# A nanobody against a response regulator receiver domain

The target comes from a Pleurocapsales response regulator that contains a CheY-like receiver domain and an HD-GYP domain.

Target sequence: MDLNGFVDRFEASVEKTPLVLAVDGDEDNLLLVKYVVEQFNCTLLRATSSREALSLARENPPDLIVLEMVLPKLDGFELVRLLKNNGLTARIPLIAVTQLALPREREKILNVGCDAYLSKPYLFEDLEAILSRYLDRLPAMAVAAEAEERMCLLPE

The site centres on a strand, Ala116 to Ser119, entered from a loop carrying Asp115. On one side lies a helix bearing Arg106, Glu107, Leu110 and Asn111; on the other, a helix bearing Asp126, Ile130, Arg133 and Tyr134.

The binder is a 125-residue nanobody, numbered sequentially along its chain and not by an antibody scheme.

Starting sequence: QVQLVESGGGVVQPGRSLRLSCAASGSLSGLNTIGWYRQAPGKQRELVASIIISTSSTNYADSVKGRFTISRDNSKNTMYLQMNSLKPEDTAVYYCYAKKLVPPSPNLFYLYDYWGQGTQVTVSS

A model of the two together, with the target as the first chain:
Amino acid sequence: MDLNGFVDRFEASVEKTPLVLAVDGDEDNLLLVKYVVEQFNCTLLRATSSREALSLARENPPDLIVLEMVLPKLDGFELVRLLKNNGLTARIPLIAVTQLALPREREKILNVGCDAYLSKPYLFEDLEAILSRYLDRLPAMAVAAEAEERMCLLPE
Amino acid sequence: QVQLVESGGGVVQPGRSLRLSCAASGSLSGLNTIGWYRQAPGKQRELVASIIISTSSTNYADSVKGRFTISRDNSKNTMYLQMNSLKPEDTAVYYCYAKKLVPPSPNLFYLYDYWGQGTQVTVSS
């Protein structure tokens, strides 16, 4: 029997570095996201406009998109609609990380199709929580805590 | 966590009525939307009726308007679907569902979907 085939199937099933697309017109905000994403052994794609974000998402569909809703030219709400209306990108989790902080703005963002919402300014831990939830990963510093938690009952 | 338990399904003849109930328990603050979906054999799950909690607005699929009524009793944390003038096309597994905003921190909100186990409704002559 072919053990090499078995090993190959294990390696293929364990494999892929998650890809995160971050969309923000402000390069300083993208640097903050980059810092956090690197702690999770993820690859980051960066876009400063909705047009760039659409191009990147079509060419190399990410596992997660984090986006600012206030963007130059084509706004973030239209970006979300376009992503949700395209079969290549429609199922990618969309997380608004945005300066729009009012409860009515949050409601609009979630209703347009975002799966989660984080208002600026945000805590480092909040962005880490998003990555953990949507990519099934934890930063290296949290690995010991997660191991102890996994010994407990499953959620629900 | 939100737990949803449906009851009231069964087998009925066309033209008859059923009332489904959905009892909600657990942490119920932050519910955004509650409602009913159904899935017929070989079909995708579809919305039947919903209530937006903040506005109490109801929404119905075109196929059930005028026949089905969604309601709730907040004192019992229970939602109802009154199904009148049932047709064979209404045969499906009916699921209670809820969407909840979960704020693990002051700035962060997740939408969580919660589903019941489903209850079978069969309309046959």

Its CDR3 loop lies along the target strand, pairing backbone to backbone through binder residues Asn107, Phe109 and Leu111, while side chains reach toward both helices. All structures and outcomes here come from computation, not from experiment. Each variant carries swaps in the binder and is compared with the parent sequence, the best design up to that point.

## p.Leu101Val, p.Leu108Ser and p.Phe109Tyr

Here is what p.Leu101Val, p.Leu108Ser and p.Phe109Tyr do to this binder: they lower its predicted affinity. In the parent's CDR3, Leu101 rests on target Leu110, Leu108 on target Leu118, Asp126 and Ile130, and Phe109 on target Arg106 and Tyr117. The variant cannot be placed reliably. Putting polar serine against a largely hydrophobic patch is a plausible cause, but the swaps cannot be separated.

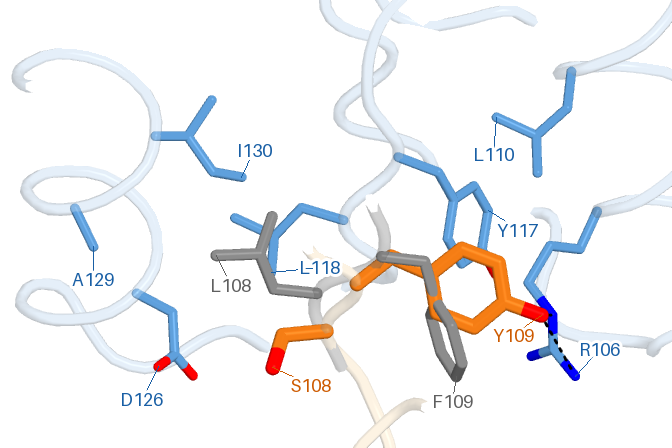
The swaps p.Phe109Tyr and p.Leu108Ser near target Arg106, Tyr117, Leu118 and Ile130, with old side chains gray, new ones orange and target residues blue. Dashes in these pictures mark polar contacts in a single prediction; the text counts only contacts that most of the models share.

## p.Ser54Ala and p.Tyr112His

Through p.Ser54Ala in CDR2 and p.Tyr112His in CDR3, the binder's predicted affinity rises. Position 54 only grazes target Glu107, before and after. Histidine, a smaller polar ring, retains the tyrosine's hydrogen bond to target Arg133 but gives up its packing there, and binder Gln44 gains a hydrogen bond to target Arg91. This comparison alone credits neither swap. Both enter the parent sequence.

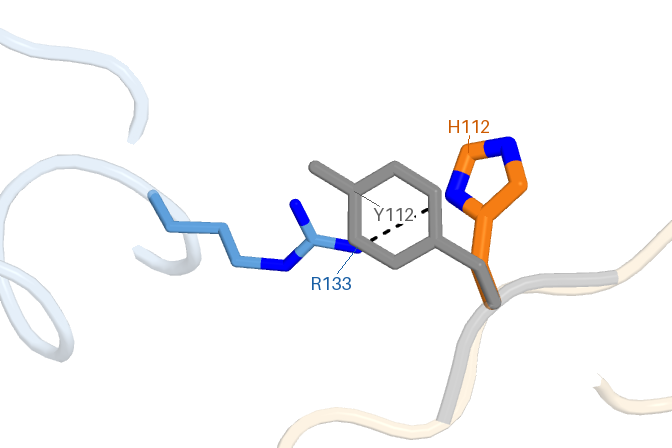
The swap p.Tyr112His beside target Arg133.

## p.Ser105Asn

Engineered into the parent sequence, p.Ser105Asn loosens predicted binding. Serine and asparagine each form a hydrogen bond to target Asp126, so the contacts do not explain the loss. The short hydroxyl may simply fit this part of CDR3 better than a longer amide. Serine stays.

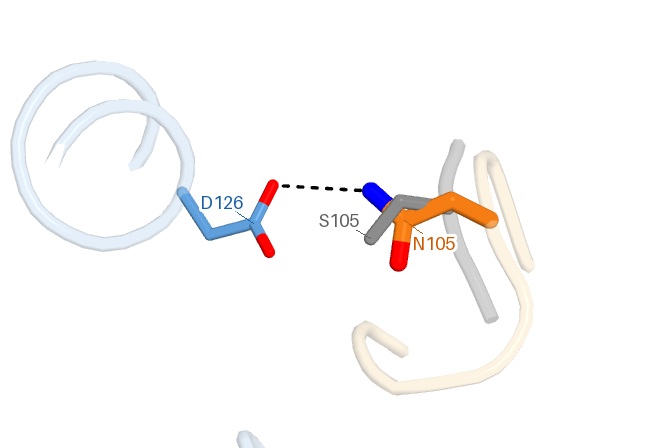
The swap p.Ser105Asn beside target Asp126.

## p.Leu108Val

Here is the effect of p.Leu108Val: predicted affinity drops sharply. Binder Leu108 bridges strand and helix by lying against target Leu118, Asp126 and Ile130; with valine, no dependable complex emerges. Valine is hydrophobic too, but shorter and branched next to the backbone, which suggests that this patch needs leucine's reach and shape. The swap is discarded.

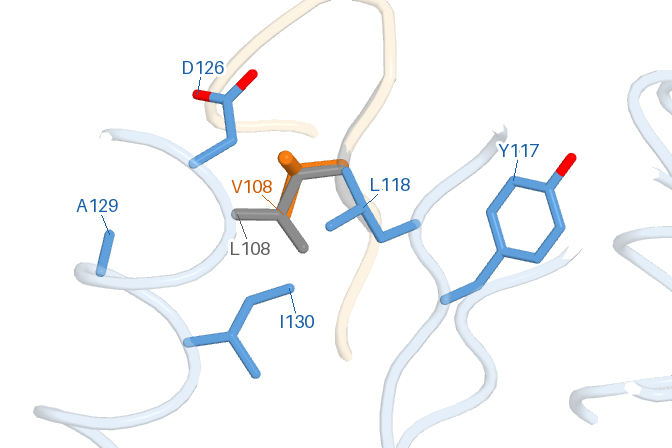
The swap p.Leu108Val among target Leu118, Asp126, Ala129 and Ile130.

## p.Ser105Gly and p.Leu111Phe

With p.Ser105Gly and p.Leu111Phe, the binder's expected affinity falls steeply. Glycine has no hydroxyl to offer target Asp126. Phenylalanine puts a bulky ring where binder Leu111 touches target Leu110 and pairs its backbone with target Asp115. The binding mode becomes uncertain, and either swap could be responsible. Neither is kept.

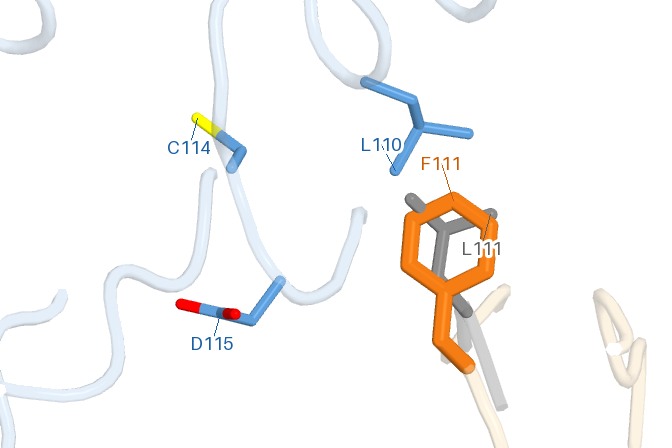
The swap p.Leu111Phe near target Leu110, Cys114 and Asp115.

## p.Ala54Ser, p.Ser105Asn and p.Leu111Thr

Introduced together, p.Ala54Ser, p.Ser105Asn and p.Leu111Thr weaken predicted binding. The binder shifts on the target. Its Ser54 brushes target Asn111, and its Asn105 leaves target Asp126 for a backbone hydrogen bond to target Arg106. Threonine maintains the pairing with target Asp115 and adds hydrogen bonds to that residue and target Tyr134, but lacks leucine's contact with target Leu110. Binder Asn107 also loses its bond to target Pro121. The new polar contacts apparently fail to repay the rearrangement, and the parent stands.

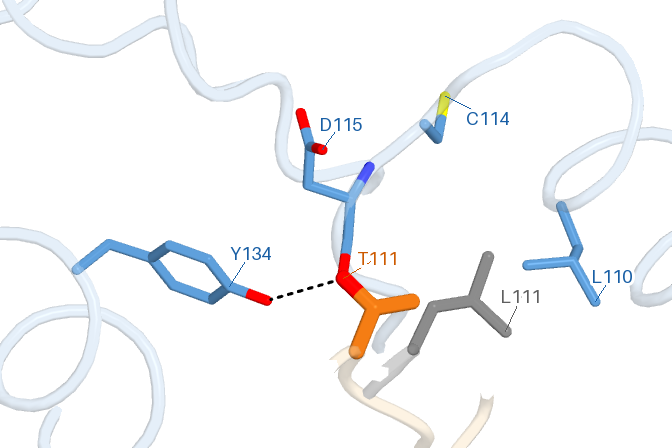
The swap p.Leu111Thr with target Leu110, Asp115 and Tyr134.

## p.Leu111Met

Here is what p.Leu111Met does on its own: it reduces predicted affinity. Leucine's packing on target Leu110 and backbone pairing with target Asp115 give way to a complex too uncertain to interpret. Methionine is similarly nonpolar but longer and more flexible, so it may brace this end of the loop less well. Leucine remains.

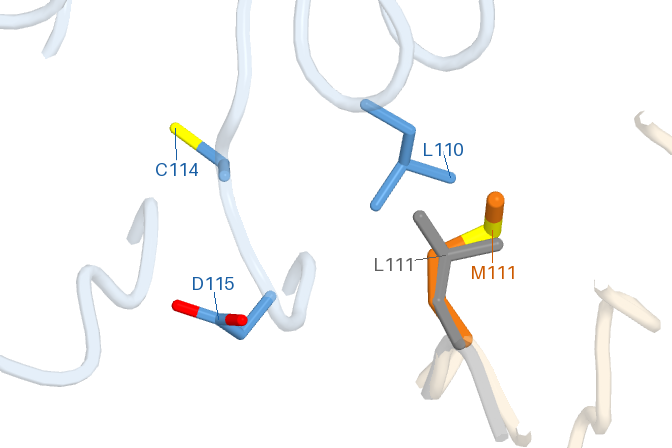
The swap p.Leu111Met near target Leu110, Cys114 and Asp115.

## p.Ala54Ser

When p.Ala54Ser alone modifies the binder, its computed affinity rises. Alanine scarcely reaches target Glu107, whereas the restored serine lies against it and forms a hydrogen bond, as suits a hydroxyl beside a carboxylate. Serine rejoins the parent sequence. This leaves p.Tyr112His as the only difference from the start, implying that histidine drives the earlier gain.

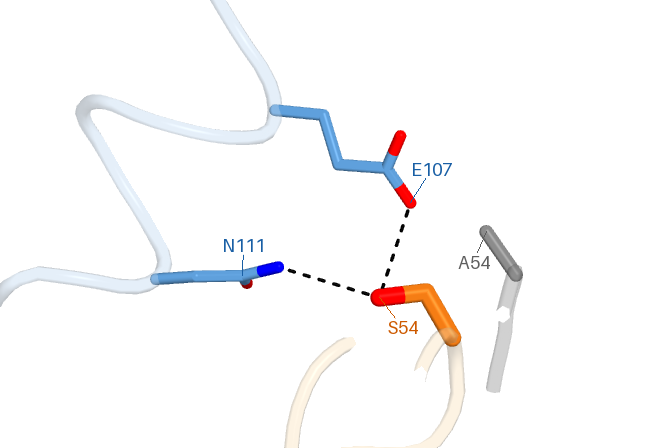
The swap p.Ala54Ser near target Glu107 and Asn111.

## p.Leu111Val

Placed in the parent sequence, p.Leu111Val loosens modelled binding. Valine preserves the contact with target Leu110 and the pairing with target Asp115, and even packs against the latter. Despite some added packing nearby, binder Asn32 and Ile52 let go of target Asn111, and binder Gln44 of target Arg91. The shorter side chain may subtly change how the whole nanobody sits. It is not retained.

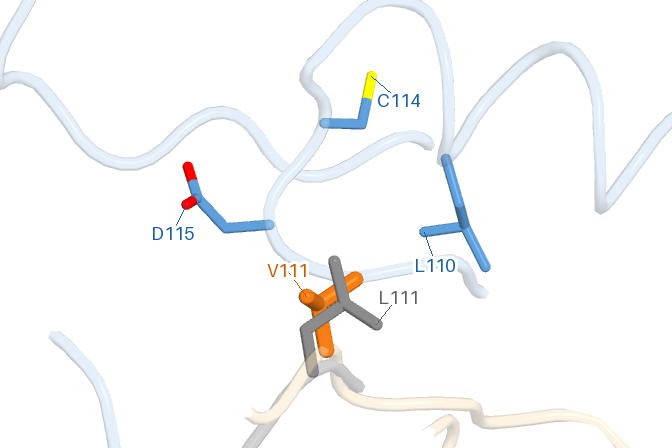
The swap p.Leu111Val near target Leu110, Cys114 and Asp115.

## p.Leu101Phe and p.Tyr110Leu

Here is the result of p.Leu101Phe with p.Tyr110Leu: lower predicted affinity. Binder Leu101, only lightly engaged in this parent, becomes a ring lying on target Leu110 and Asp115, while binder Leu111 loses its own contact with target Leu110. The leucine replacing binder Tyr110 still meets target Arg133 but no longer target Ala116. Crowding on one side or reduced coverage on the other could account for the decline. Both swaps are dropped.

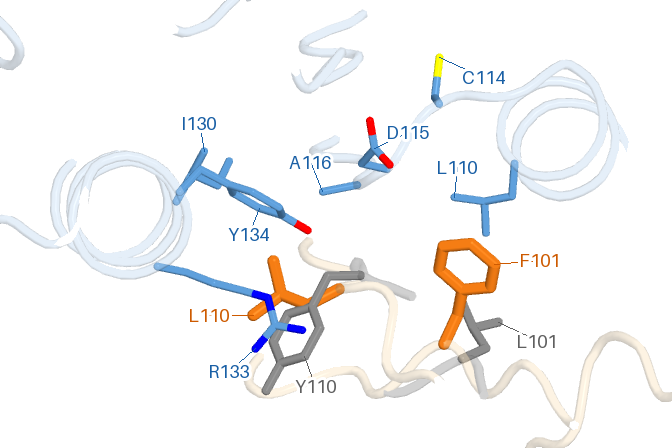
The swaps p.Tyr110Leu and p.Leu101Phe near target Leu110, Asp115, Ala116 and Arg133.

## p.Phe109Gly

Through p.Phe109Gly, the binder's predicted affinity increases. The ring's packing on target Arg106 and Tyr117 disappears, but the backbone pairing with Tyr117 survives. Binder Pro106 now forms a backbone hydrogen bond to target Arg106, binder Leu101 settles on target Leu110, and binder Asn107 trades a hydrogen bond to target Ser119 for packing. Binder Ser54 loses its bond to target Glu107, though it bonds to target Asn111 in this model. Removing the ring perhaps lets neighbouring residues seat more closely. Glycine is carried forward.

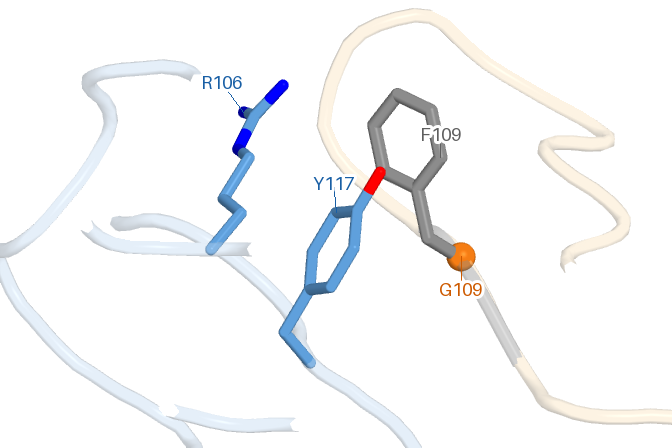
The swap p.Phe109Gly beside target Arg106 and Tyr117.

## p.Leu108Val, p.Gly109Phe and p.Leu111Phe

Built into the parent sequence, p.Leu108Val, p.Gly109Phe and p.Leu111Phe greatly loosen predicted binding. The variant has no credible placement. It shortens the side chain facing target Leu118 and Ile130, restores the ring by target Tyr117 and adds another by target Leu110. Earlier comparisons disfavor valine at binder position 108 and phenylalanine at 109, so the ring at 111 cannot be singled out. The parent is unchanged.

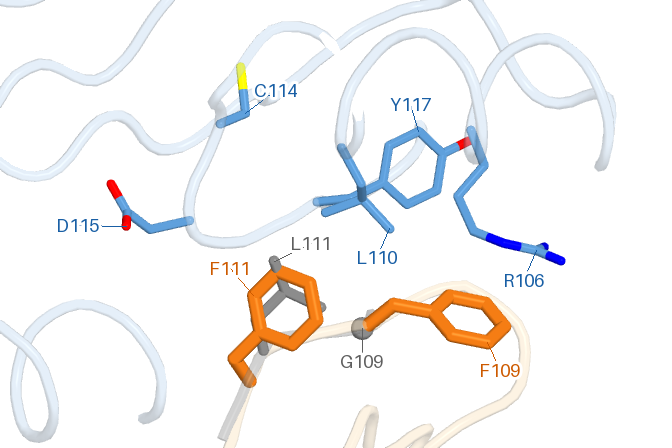
The swaps p.Leu111Phe and p.Gly109Phe near target Arg106, Leu110, Asp115 and Tyr117.

## p.Ser54Thr, p.Asn107Val and p.Leu111Arg

Here is what p.Ser54Thr, p.Asn107Val and p.Leu111Arg do: they cut predicted affinity severely. In the parent, Ser54 bonds to target Asn111, Asn107 to the backbones of target Ser119 and Pro121, and Leu111 lies on target Leu110. The variant's position on the target is unresolved. Valine lacks asparagine's polar amide, and arginine brings a long, charged side chain to a hydrophobic contact; either may contribute. All three swaps are set aside.

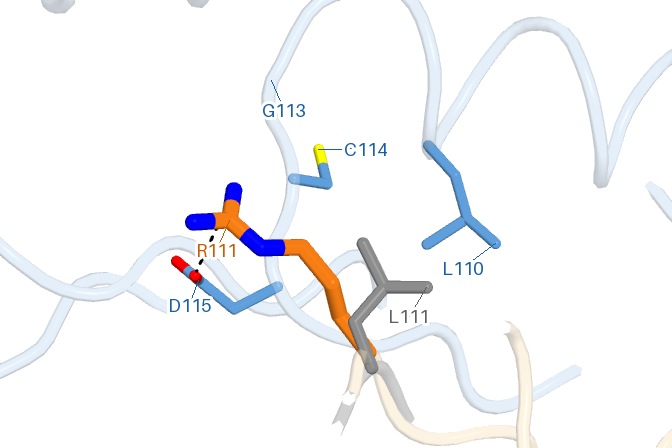
The swap p.Leu111Arg near target Leu110, Gly113, Cys114 and Asp115.

## p.Ile34Met, p.Ser57Glu and p.Lys100Val

With p.Ile34Met in CDR1, p.Ser57Glu in CDR2 and p.Lys100Val in CDR3, the binder's expected affinity rises. None of these positions touches the target consistently, before or after, so contacts offer no explanation. Better loop support or a more negative overall charge is conceivable. The three enter the parent sequence as a group.

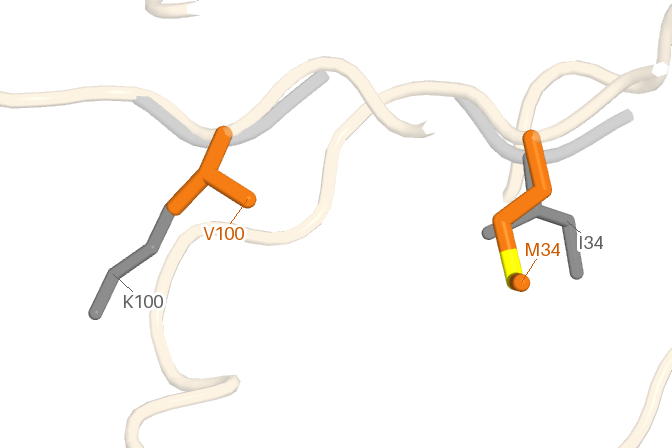
The swaps p.Ile34Met and p.Lys100Val, with no target residue close enough to be drawn.

## p.Ser105Asp and p.Tyr110Ser

Engineered into the parent sequence, p.Ser105Asp and p.Tyr110Ser weaken predicted binding markedly. Aspartate loses serine's hydrogen bond to target Asp126, plausibly through like-charge repulsion, and merely skims target Tyr117. The serine replacing binder Tyr110 touches target Ala116 and Tyr134 and bonds to target Arg133, but lacks the ring's packing on that arginine. Binder Asn107 also releases target Pro121. Each swap's share is unknown, and neither is kept.

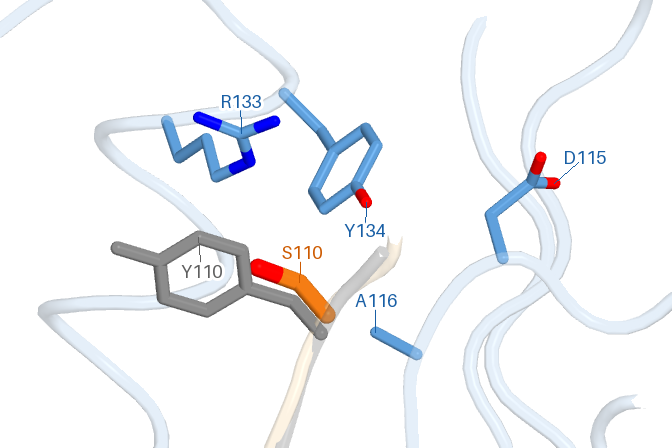
The swap p.Tyr110Ser near target Ala116, Arg133 and Tyr134.

## The resulting design

The best design carries p.Ile34Met, p.Ser57Glu, p.Lys100Val, p.Phe109Gly and p.Tyr112His. Its interface is modelled with confidence, and its predicted binding is far better than that of the starting nanobody.

Final sequence: QVQLVESGGGVVQPGRSLRLSCAASGSLSGLNTMGWYRQAPGKQRELVASIIISTSETNYADSVKGRFTISRDNSKNTMYLQMNSLKPEDTAVYYCYAKVLVPPSPNLGYLHDYWGQGTQVTVSS

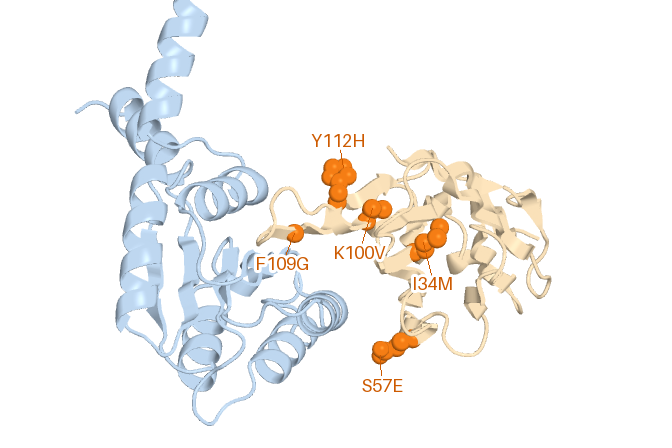
The whole final complex, with the target pale blue, the binder pale orange and side chains that differ from the start as orange spheres.

## What this target wants from a binder

The predictions favor a CDR3 whose backbone, at positions 107, 109 and 111, pairs with target Ser119, Tyr117 and Asp115. Leucine is preferred at binder position 108, against target Leu118 and Ile130, and at 111, against target Leu110. At binder position 109, glycine outperforms phenylalanine despite offering no side chain.

Around this core, the models favor small hydroxyls: binder Ser105 for target Asp126, and binder Ser54 near target Glu107 and Asn111. Binder His112 suits target Arg133. Binder Leu101, Asn107 and Tyr110 also appear worth keeping, although they are only ever swapped in combination.

The predictions argue against shortening either core leucine, against methionine at binder position 111, and against asparagine at 105. More tentatively, they discourage bulky or polar residues at 111 and an acid facing target Asp126. Even a conservative swap that keeps its local contacts can be computed to bind less well.